# Side-chain substitutions in a minibinder against an LLM class flavin-dependent oxidoreductase

The site on this LLM class flavin-dependent oxidoreductase posed a mixed chemical problem. A helix bearing both nonpolar and charged side chains lay beside a strand and an acidic loop, so a binder had to cover hydrophobic surface while accommodating the polar groups around it.

Target sequence: MGIHALGYVAETRERAVEEFYPGYAASFTKIGRERGWPPITRDHFESQIGPTGALVIGDVEEVAEKVLRHSEALGGLSRFSFQLDVAGLTHEQLMNAIDLLGNKVSPIVNKKLS

Starting minibinder, 77 residues: SPRLERLADEYRAEHRYVMRNSDQMSVAELKRRLRGFMTIRDQIFAEAGPGDEDLAREVRRLLTRFINLVIDRRAQQ

The two are predicted to dock like this:
């Protein structure tokens, strides 16, 4: 079983939030204006990062833990796919996140699931 | 537009080539191609207008697939 989630990882949670939030907020505020929704706020975004929220954003360990939680809640996952491109990240931010996901997050998750 | 169509065709062809041949590529080559892929995406979005929503959705979907291919490949090292 596989899922897609909005996600991002950086060296620290603080950097992940600062790098992802502006583009996320701009994108979803634009969509929400077309539908009559209020603008996205920082508080709302941070509530979505929490244990029950939909966003898989943080440092390596936080992201790995949340992927494992999703796997357990769904009865096991064969694949977890990240959607990173909604946040207007620079090419270098995106490539750094890819490296952290592949080199650090995936080994933690795979070790725990084995 | 003719330019948008050419960009879309180039993007699709690169995606198809990478998906077909990724096992023969190094992680460094996959990352280099992904950078080029993102550049084409930027050019498509610069050219696209309100009537191109289906294309925009396709472009994002193909990019997500390529990104996750590279993530998975790095995880195998």
């Amino acid at each position: 079983m596989g899922i897609h989630a909005l996600g991002y990882v950086a060296e620290t949670r603080e950097r992940a939030v600062e790098e992802f939030y502006p583009g996320y907020a701009a994108s979803f505020t634009k969509i929400g204006r077309e539908r009559g929704w209020p603008p996205i706020t920082r508080d709302h975004f941070e509530s979505q990062i929490g244990p029950t929220g939909a966003l898989v954003i943080g440092d390596v360990e936080e992201v790995a833990e949340k992927v494992l939680r999703h796997s357990e809640a769904l009865g096991g996952l064969s694949r977890f796919s990240f959607q990173l491109d909604v946040a207007g990240l620079t090419h270098e931010q995106l490539m750094n996140a890819i490296d952290l996901l592949g080199n650090k997050v995936s080994p933690i998750v795979n070790k725990k699931l084995s | 537009s003719p330019r948008l169509e050419r960009l879309a065709d180039e993007y699709r062809a690169e995606h198809r080539y990478v998906m077909r041949n990724s096992d023969q590529m190094s992680v460094a080559e996959l990352k280099r191609r992904l950078r080029g892929f993102m550049t084409i995406r930027d050019q498509i979005f610069a050219e696209a207008g309100p009537g191109d929503e289906d294309l925009a959705r396709e472009v994002r979907r193909l990019l997500t697939r390529f990104i996750n291919l590279v993530i998975d490949r790095r995880a195998q090292q």

Nothing was measured; all structures and effects on binding were computed.

The binder faced the site with its second and third helices. Each design was made from, and compared with, the template, meaning the best design up to that point.

## Leu34 to Gln

Leu34, on binder helix 2, rested against target Met95. In the Gln variant, predicted recognition of the target was poorer, and the template was kept. Gln34 touched target Leu94 instead, and binder Arg35 moved from Met95 to His91. Withdrawing nonpolar cover from Met95 probably accounted for the decline.

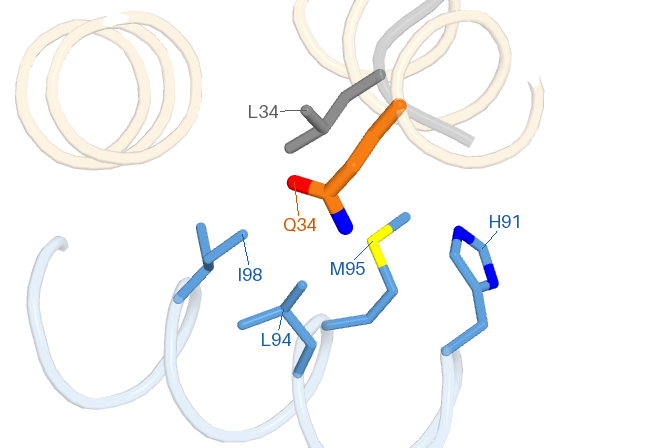
Leu34 to Gln, with the old side chain gray, the new one orange, and target His91, Leu94, Met95 and Ile98 blue. These views use one predicted model apiece and draw its polar contacts as dashes; a bond that most other predictions lack is treated as absent in the text.

## Asp42 to Glu and Ala75 to Gln

Asp42, on helix 2, hydrogen-bonded to target His91, while Ala75, on helix 3, lay against target Gly102. The double variant was predicted to engage the target about as strongly as the template did, and was not adopted. Glu42 preserved the His91 bond, Gln75 hydrogen-bonded to target Ser106 and Asn110, and binder Ile67 lost contact with target Leu94. The new bonds may only have repaid the cost of displacing water.

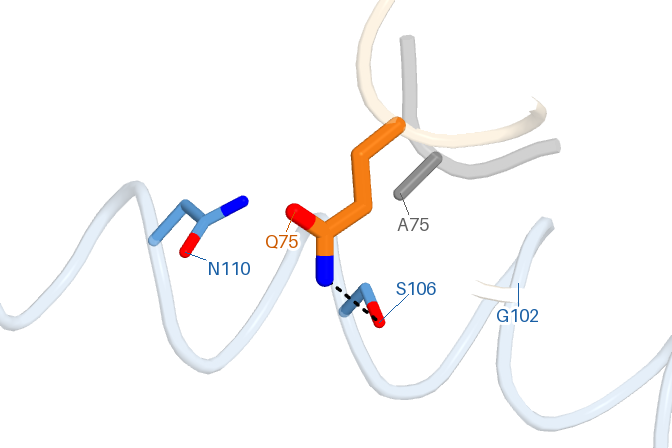
Ala75 to Gln beside target Gly102, Ser106 and Asn110.

## Leu63 to Arg and Asn68 to Met

On helix 3, Leu63 touched target Asp85, while Asn68 touched target Ser81 and hydrogen-bonded to the Phe82 backbone. This variant's modelled engagement likely remained steady, and the template stood. Arg63 formed a salt bridge with Asp85, and Met68 lay along target Arg79, Ser81 and Phe82 without the hydrogen bond. Either gain could have offset that loss.

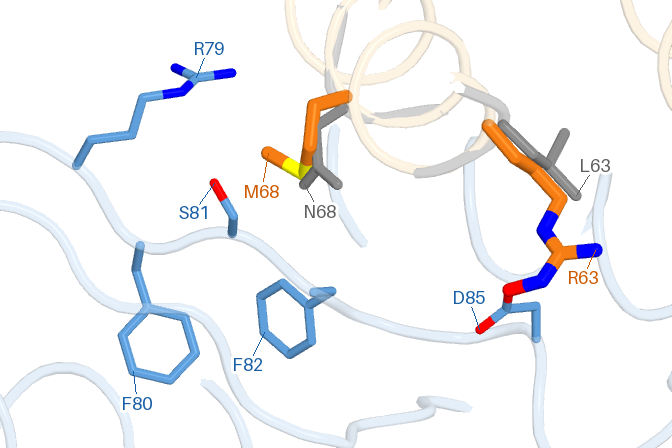
Asn68 to Met and Leu63 to Arg, with target Arg79, Ser81, Phe82 and Asp85.

## Asn68 to Ile

Asn68, the binder's link to target Ser81 and the Phe82 backbone, was next replaced alone. Introducing Ile gave a decline in predicted binding, so Asn stayed. Ile68 still touched Ser81, but its side chain could not hydrogen-bond. It apparently gave up the backbone bond without the compensating contacts seen in the Met design.

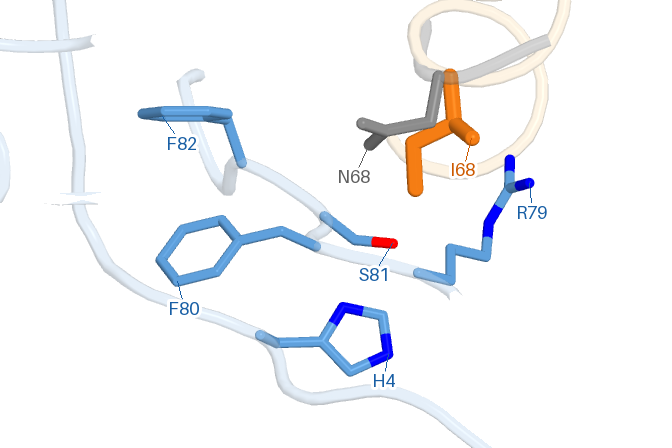
Asn68 to Ile near target His4, Arg79, Ser81 and Phe82.

## Asn68 to Leu

The same strand-bonding Asn68 was changed to Leu, which is similar in shape. In this variant, computed recognition was poorer, and the substitution was dropped. Leu68 touched only Ser81, and the salt bridge from binder Asp72 to target Arg79 disappeared. Shape alone did not seem to replace the amide.

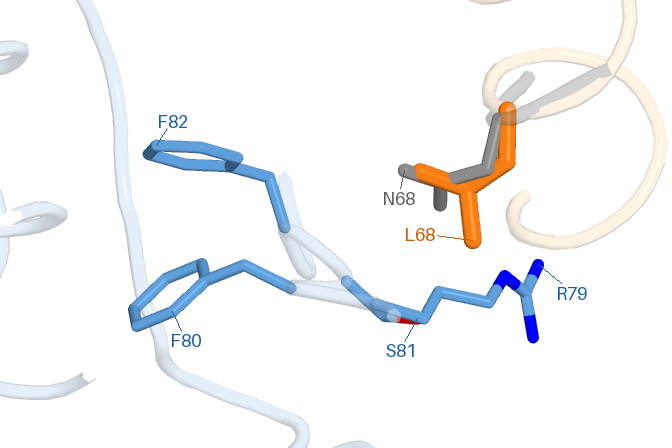
Asn68 to Leu against the target strand from Arg79 to Phe82.

## Leu34 to Tyr and Asn68 to Trp

Aromatic residues replaced Leu34, which met target Met95, and Asn68, which met target Ser81 and Phe82. The variant was predicted to engage the target far less strongly than the template did, and was discarded. It could not be placed reliably on the target, so no contacts were assigned. Crowding by either ring was a plausible but unconfirmed cause.

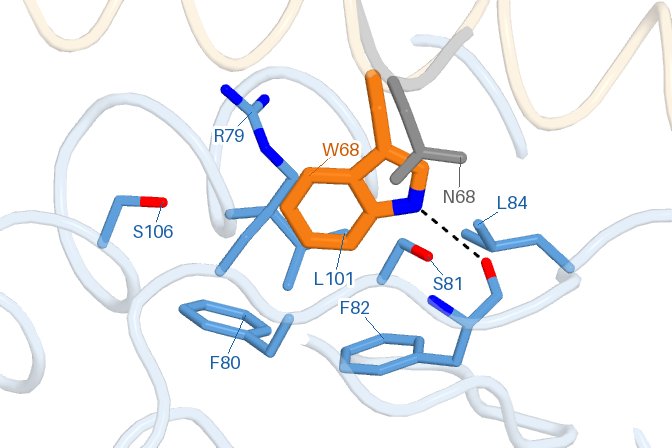
Asn68 to Trp, with target Ser81, Phe82, Leu84 and Leu101.

## Ile71 to Val

Ile71, on helix 3, sat against target Ile98 and Leu101. The Val variant's predicted engagement likely held steady, and Ile was retained. Val71 reached both partners, although binder Ile67 lost target Leu94. Valine shares isoleucine's branching at the beta carbon, which probably preserved the fit with one carbon fewer.

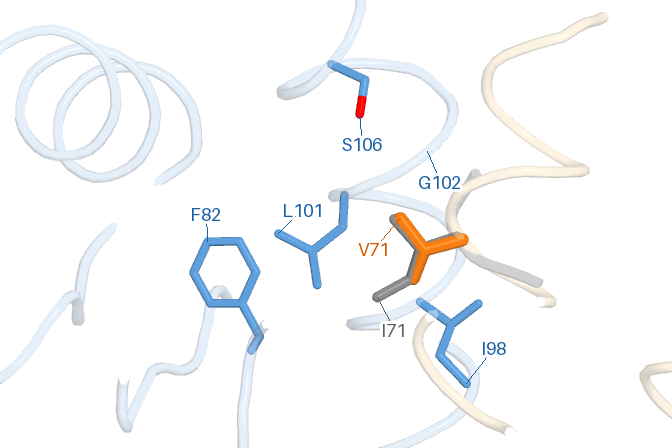
Ile71 to Val among target Phe82, Ile98, Leu101 and Gly102.

## Ile71 to Leu

Ile71 was then exchanged for its isomer at the same contact with target Ile98 and Leu101. Introducing Leu produced a large decline in predicted binding, leaving the template unchanged. Leu71 kept both partners, but binder Val70 lost target Ile98, and binder Ile67 lost target Leu94. Because the Val design had tolerated the latter loss, the likelier explanation was that branching farther from the backbone disturbed the fit around Ile98.

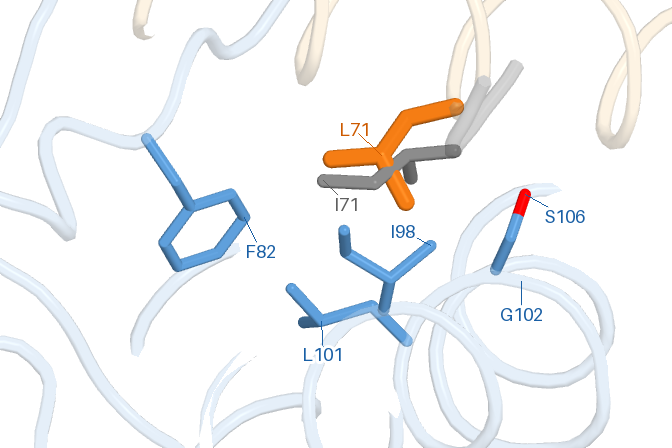
Ile71 to Leu among target Phe82, Ile98, Leu101 and Gly102.

## Arg35 to Gln and Ala75 to Gly

Arg35, on helix 2, formed a salt bridge with target Glu92 and touched Met95, while Ala75 covered target Gly102. In the double variant, predicted recognition was essentially intact, and neither substitution was carried forward. Gln35 hydrogen-bonded to target His91, Gly75 only grazed Gly102, and binder Arg74 settled against target Asn103. The salt bridge appeared replaceable.

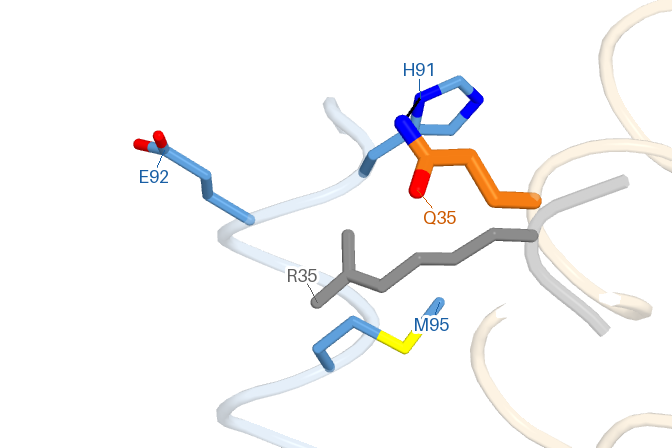
Arg35 to Gln beside target His91, Glu92 and Met95.

## Arg35 to Met

Arg35 alone, the partner of target Glu92 and Met95, was changed to Met. This variant was computed to engage the target about as strongly as the template did, and Arg stayed. Met35 lay against target His91 and Met95. Together with the Gln design, this suggested that a long neutral side chain could stand in for the charge.

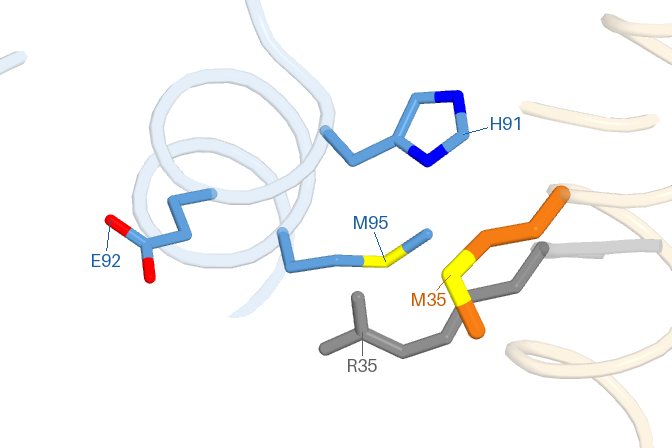
Arg35 to Met beside target His91, Glu92 and Met95.

## Asn68 to Val and Arg74 to Pro

Asn68 bonded to the target strand, while Arg74, farther along helix 3, paired with target Asp99, touched Gly102 and hydrogen-bonded to Asn103. The variant's modelled engagement likely faded, and it was set aside. The binder shifted, with Val68 meeting target Leu84 and Leu101 and bonding to Phe82 backbone to backbone, while Pro74 merely brushed target Ser78. The salt bridges to target Glu92 and Arg79 were also lost. Proline may have distorted the helix, but its effect was not separated from that of Val.

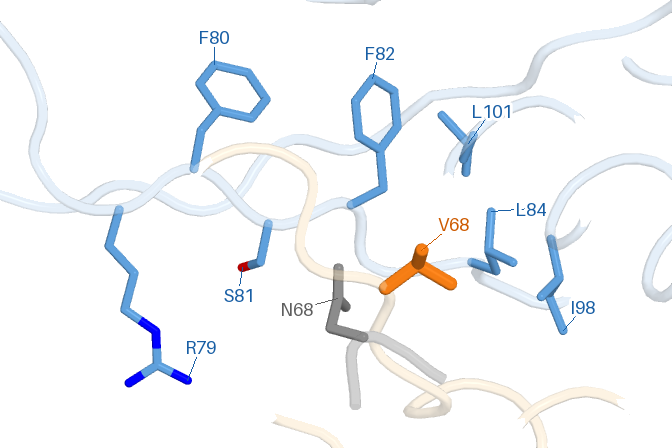
Asn68 to Val, with target Ser81, Phe82, Leu84 and Leu101.

## Met38 to Phe

Met38, on helix 2, lay among target His91, Leu94 and Met95. Introducing Phe gave an improvement in predicted binding, and this design became the template. Phe38 kept the same partners, while binder Ile67 lost Leu94. The broad, rigid ring probably covered the patch more fully and gave up less flexibility on binding.

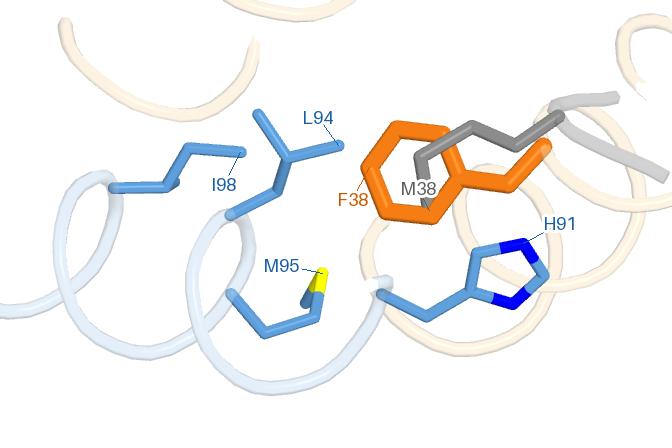
Met38 to Phe against target His91, Leu94, Met95 and Ile98.

## Asp42 to Asn and Ala75 to Glu

In the Phe38 template, Asp42 hydrogen-bonded to target His91, and Ala75 lightly touched target Gly102, Ser106 and Asn110. In the double variant, predicted recognition was poorer, and both substitutions were dropped. Asn42 had no stable partner, whereas Glu75 hydrogen-bonded to Ser106 and Asn110. Since Glu42 had been tolerated alongside similar bonds from Gln75, losing the acid near His91 was a likely cause, although the new charge at 75 could have contributed.

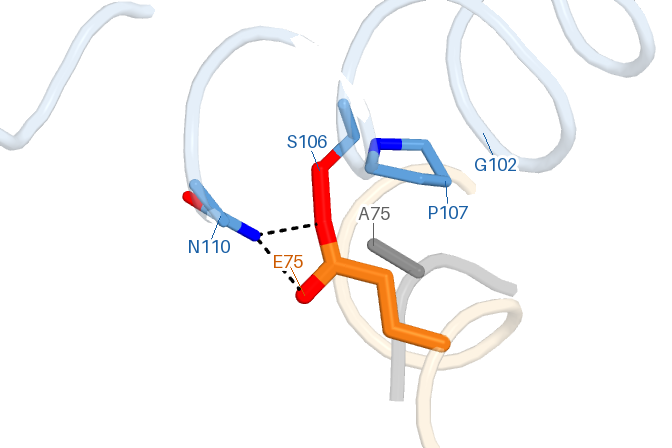
Ala75 to Glu near target Gly102, Ser106, Pro107 and Asn110.

## Arg60 to Gln and Asp72 to Pro

On helix 3, Arg60 touched target Asp85, and Asp72 formed a salt bridge with target Arg79. The variant was predicted to engage the target less strongly than the template did, and was not kept. Gln60 hydrogen-bonded to the Asp85 backbone, while Pro72 made no lasting contact. The lost ion pair, helix strain from proline and removal of a positive charge near Asp85 were all possible causes.

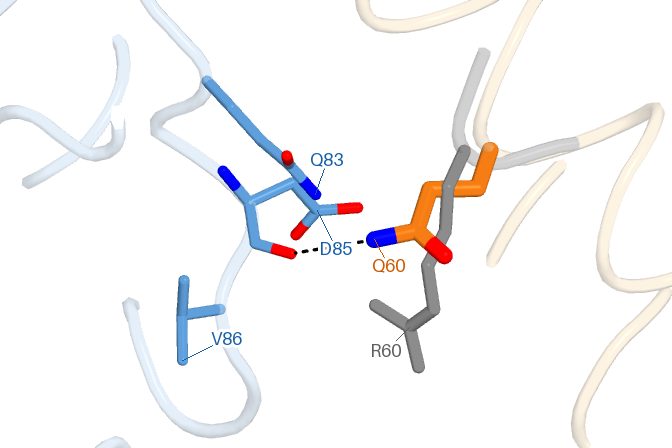
Arg60 to Gln beside target Gln83, Asp85 and Val86.

## Lys31 to Ser and Arg74 to Ile

Lys31, on helix 2, touched target Met95 and paired with Asp99. Arg74 in this template lay against target Gly102 and Asn103, hydrogen-bonding to the latter. The variant's predicted engagement likely intensified, and it became the template. Ser31 scarcely reached Met95, but Ile74 contacted target Ile98 as well as Gly102 and Asn103, and binder Ala75 closed onto Gly102. Wider nonpolar coverage was a plausible reason, though neither substitution was tested alone.

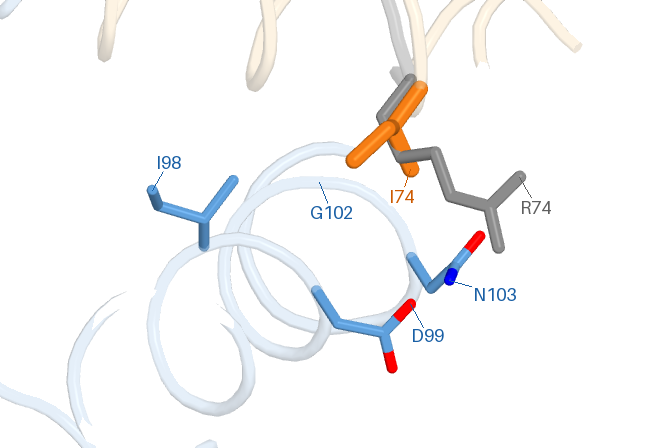
Arg74 to Ile against target Ile98, Asp99, Gly102 and Asn103.

## Ser31 to Lys and Arg41 to Glu

Ser31 grazed target Met95, and Arg41, also on helix 2, formed a salt bridge with target Asp85. Introducing Lys and Glu gave no clear shift in predicted binding, and the template was retained. Lys31 regained Met95 and its salt bridge with target Asp99, while Glu41 put a negative charge near Asp85. These effects may have cancelled, or both may have been small.

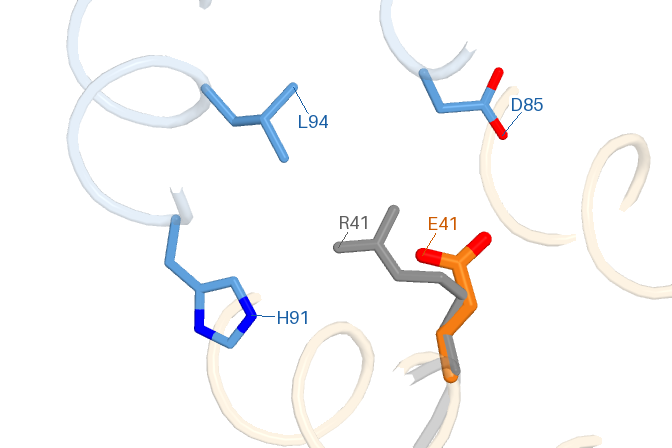
Arg41 to Glu near target Asp85, His91 and Leu94.

## The final design and what the predictions favored

The best design carried Met38 to Phe, Lys31 to Ser and Arg74 to Ile. Its interface was modelled with confidence, and its predicted binding was far better than that of the starting design.

Final sequence: SPRLERLADEYRAEHRYVMRNSDQMSVAELSRRLRGFFTIRDQIFAEAGPGDEDLAREVRRLLTRFINLVIDRIAQQ

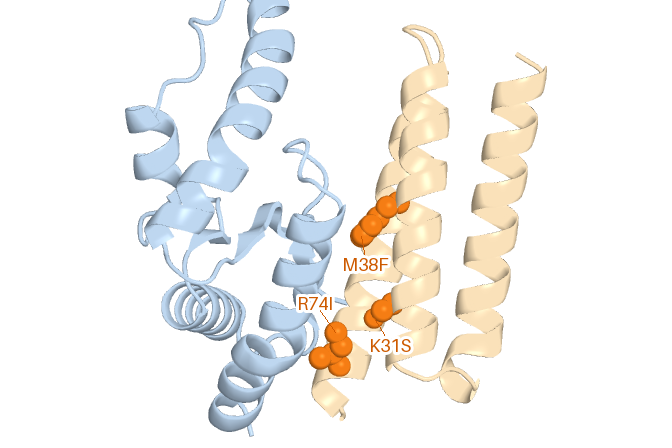
The final complex, with the target pale blue, the binder pale orange and the substituted side chains as orange spheres.

The predictions favored closely fitted nonpolar side chains along the target helix. On binder helix 2, this meant Phe38 over target His91, Leu94 and Met95, with Leu34 beside Met95. On helix 3, it meant Ile67, Val70 and a beta-branched Ile or Val at 71 around target Ile98. Ile74 extended that surface and was favored in combination with Ser31.

Around this core, the predictions favored Asn68 bonding to the target Phe82 backbone and, less certainly, an acid at 42 facing target His91. Binder positions 35 and 75 accepted several side chains, and designs that added hydrogen bonds or salt bridges at the rim showed no net predicted gain. The substitutions to avoid were Gln at 34, Leu at 71, and Ile or Leu at 68. On the evidence of paired substitutions only, the predictions also disfavored large aromatics at both 34 and 68, and proline within helix 3.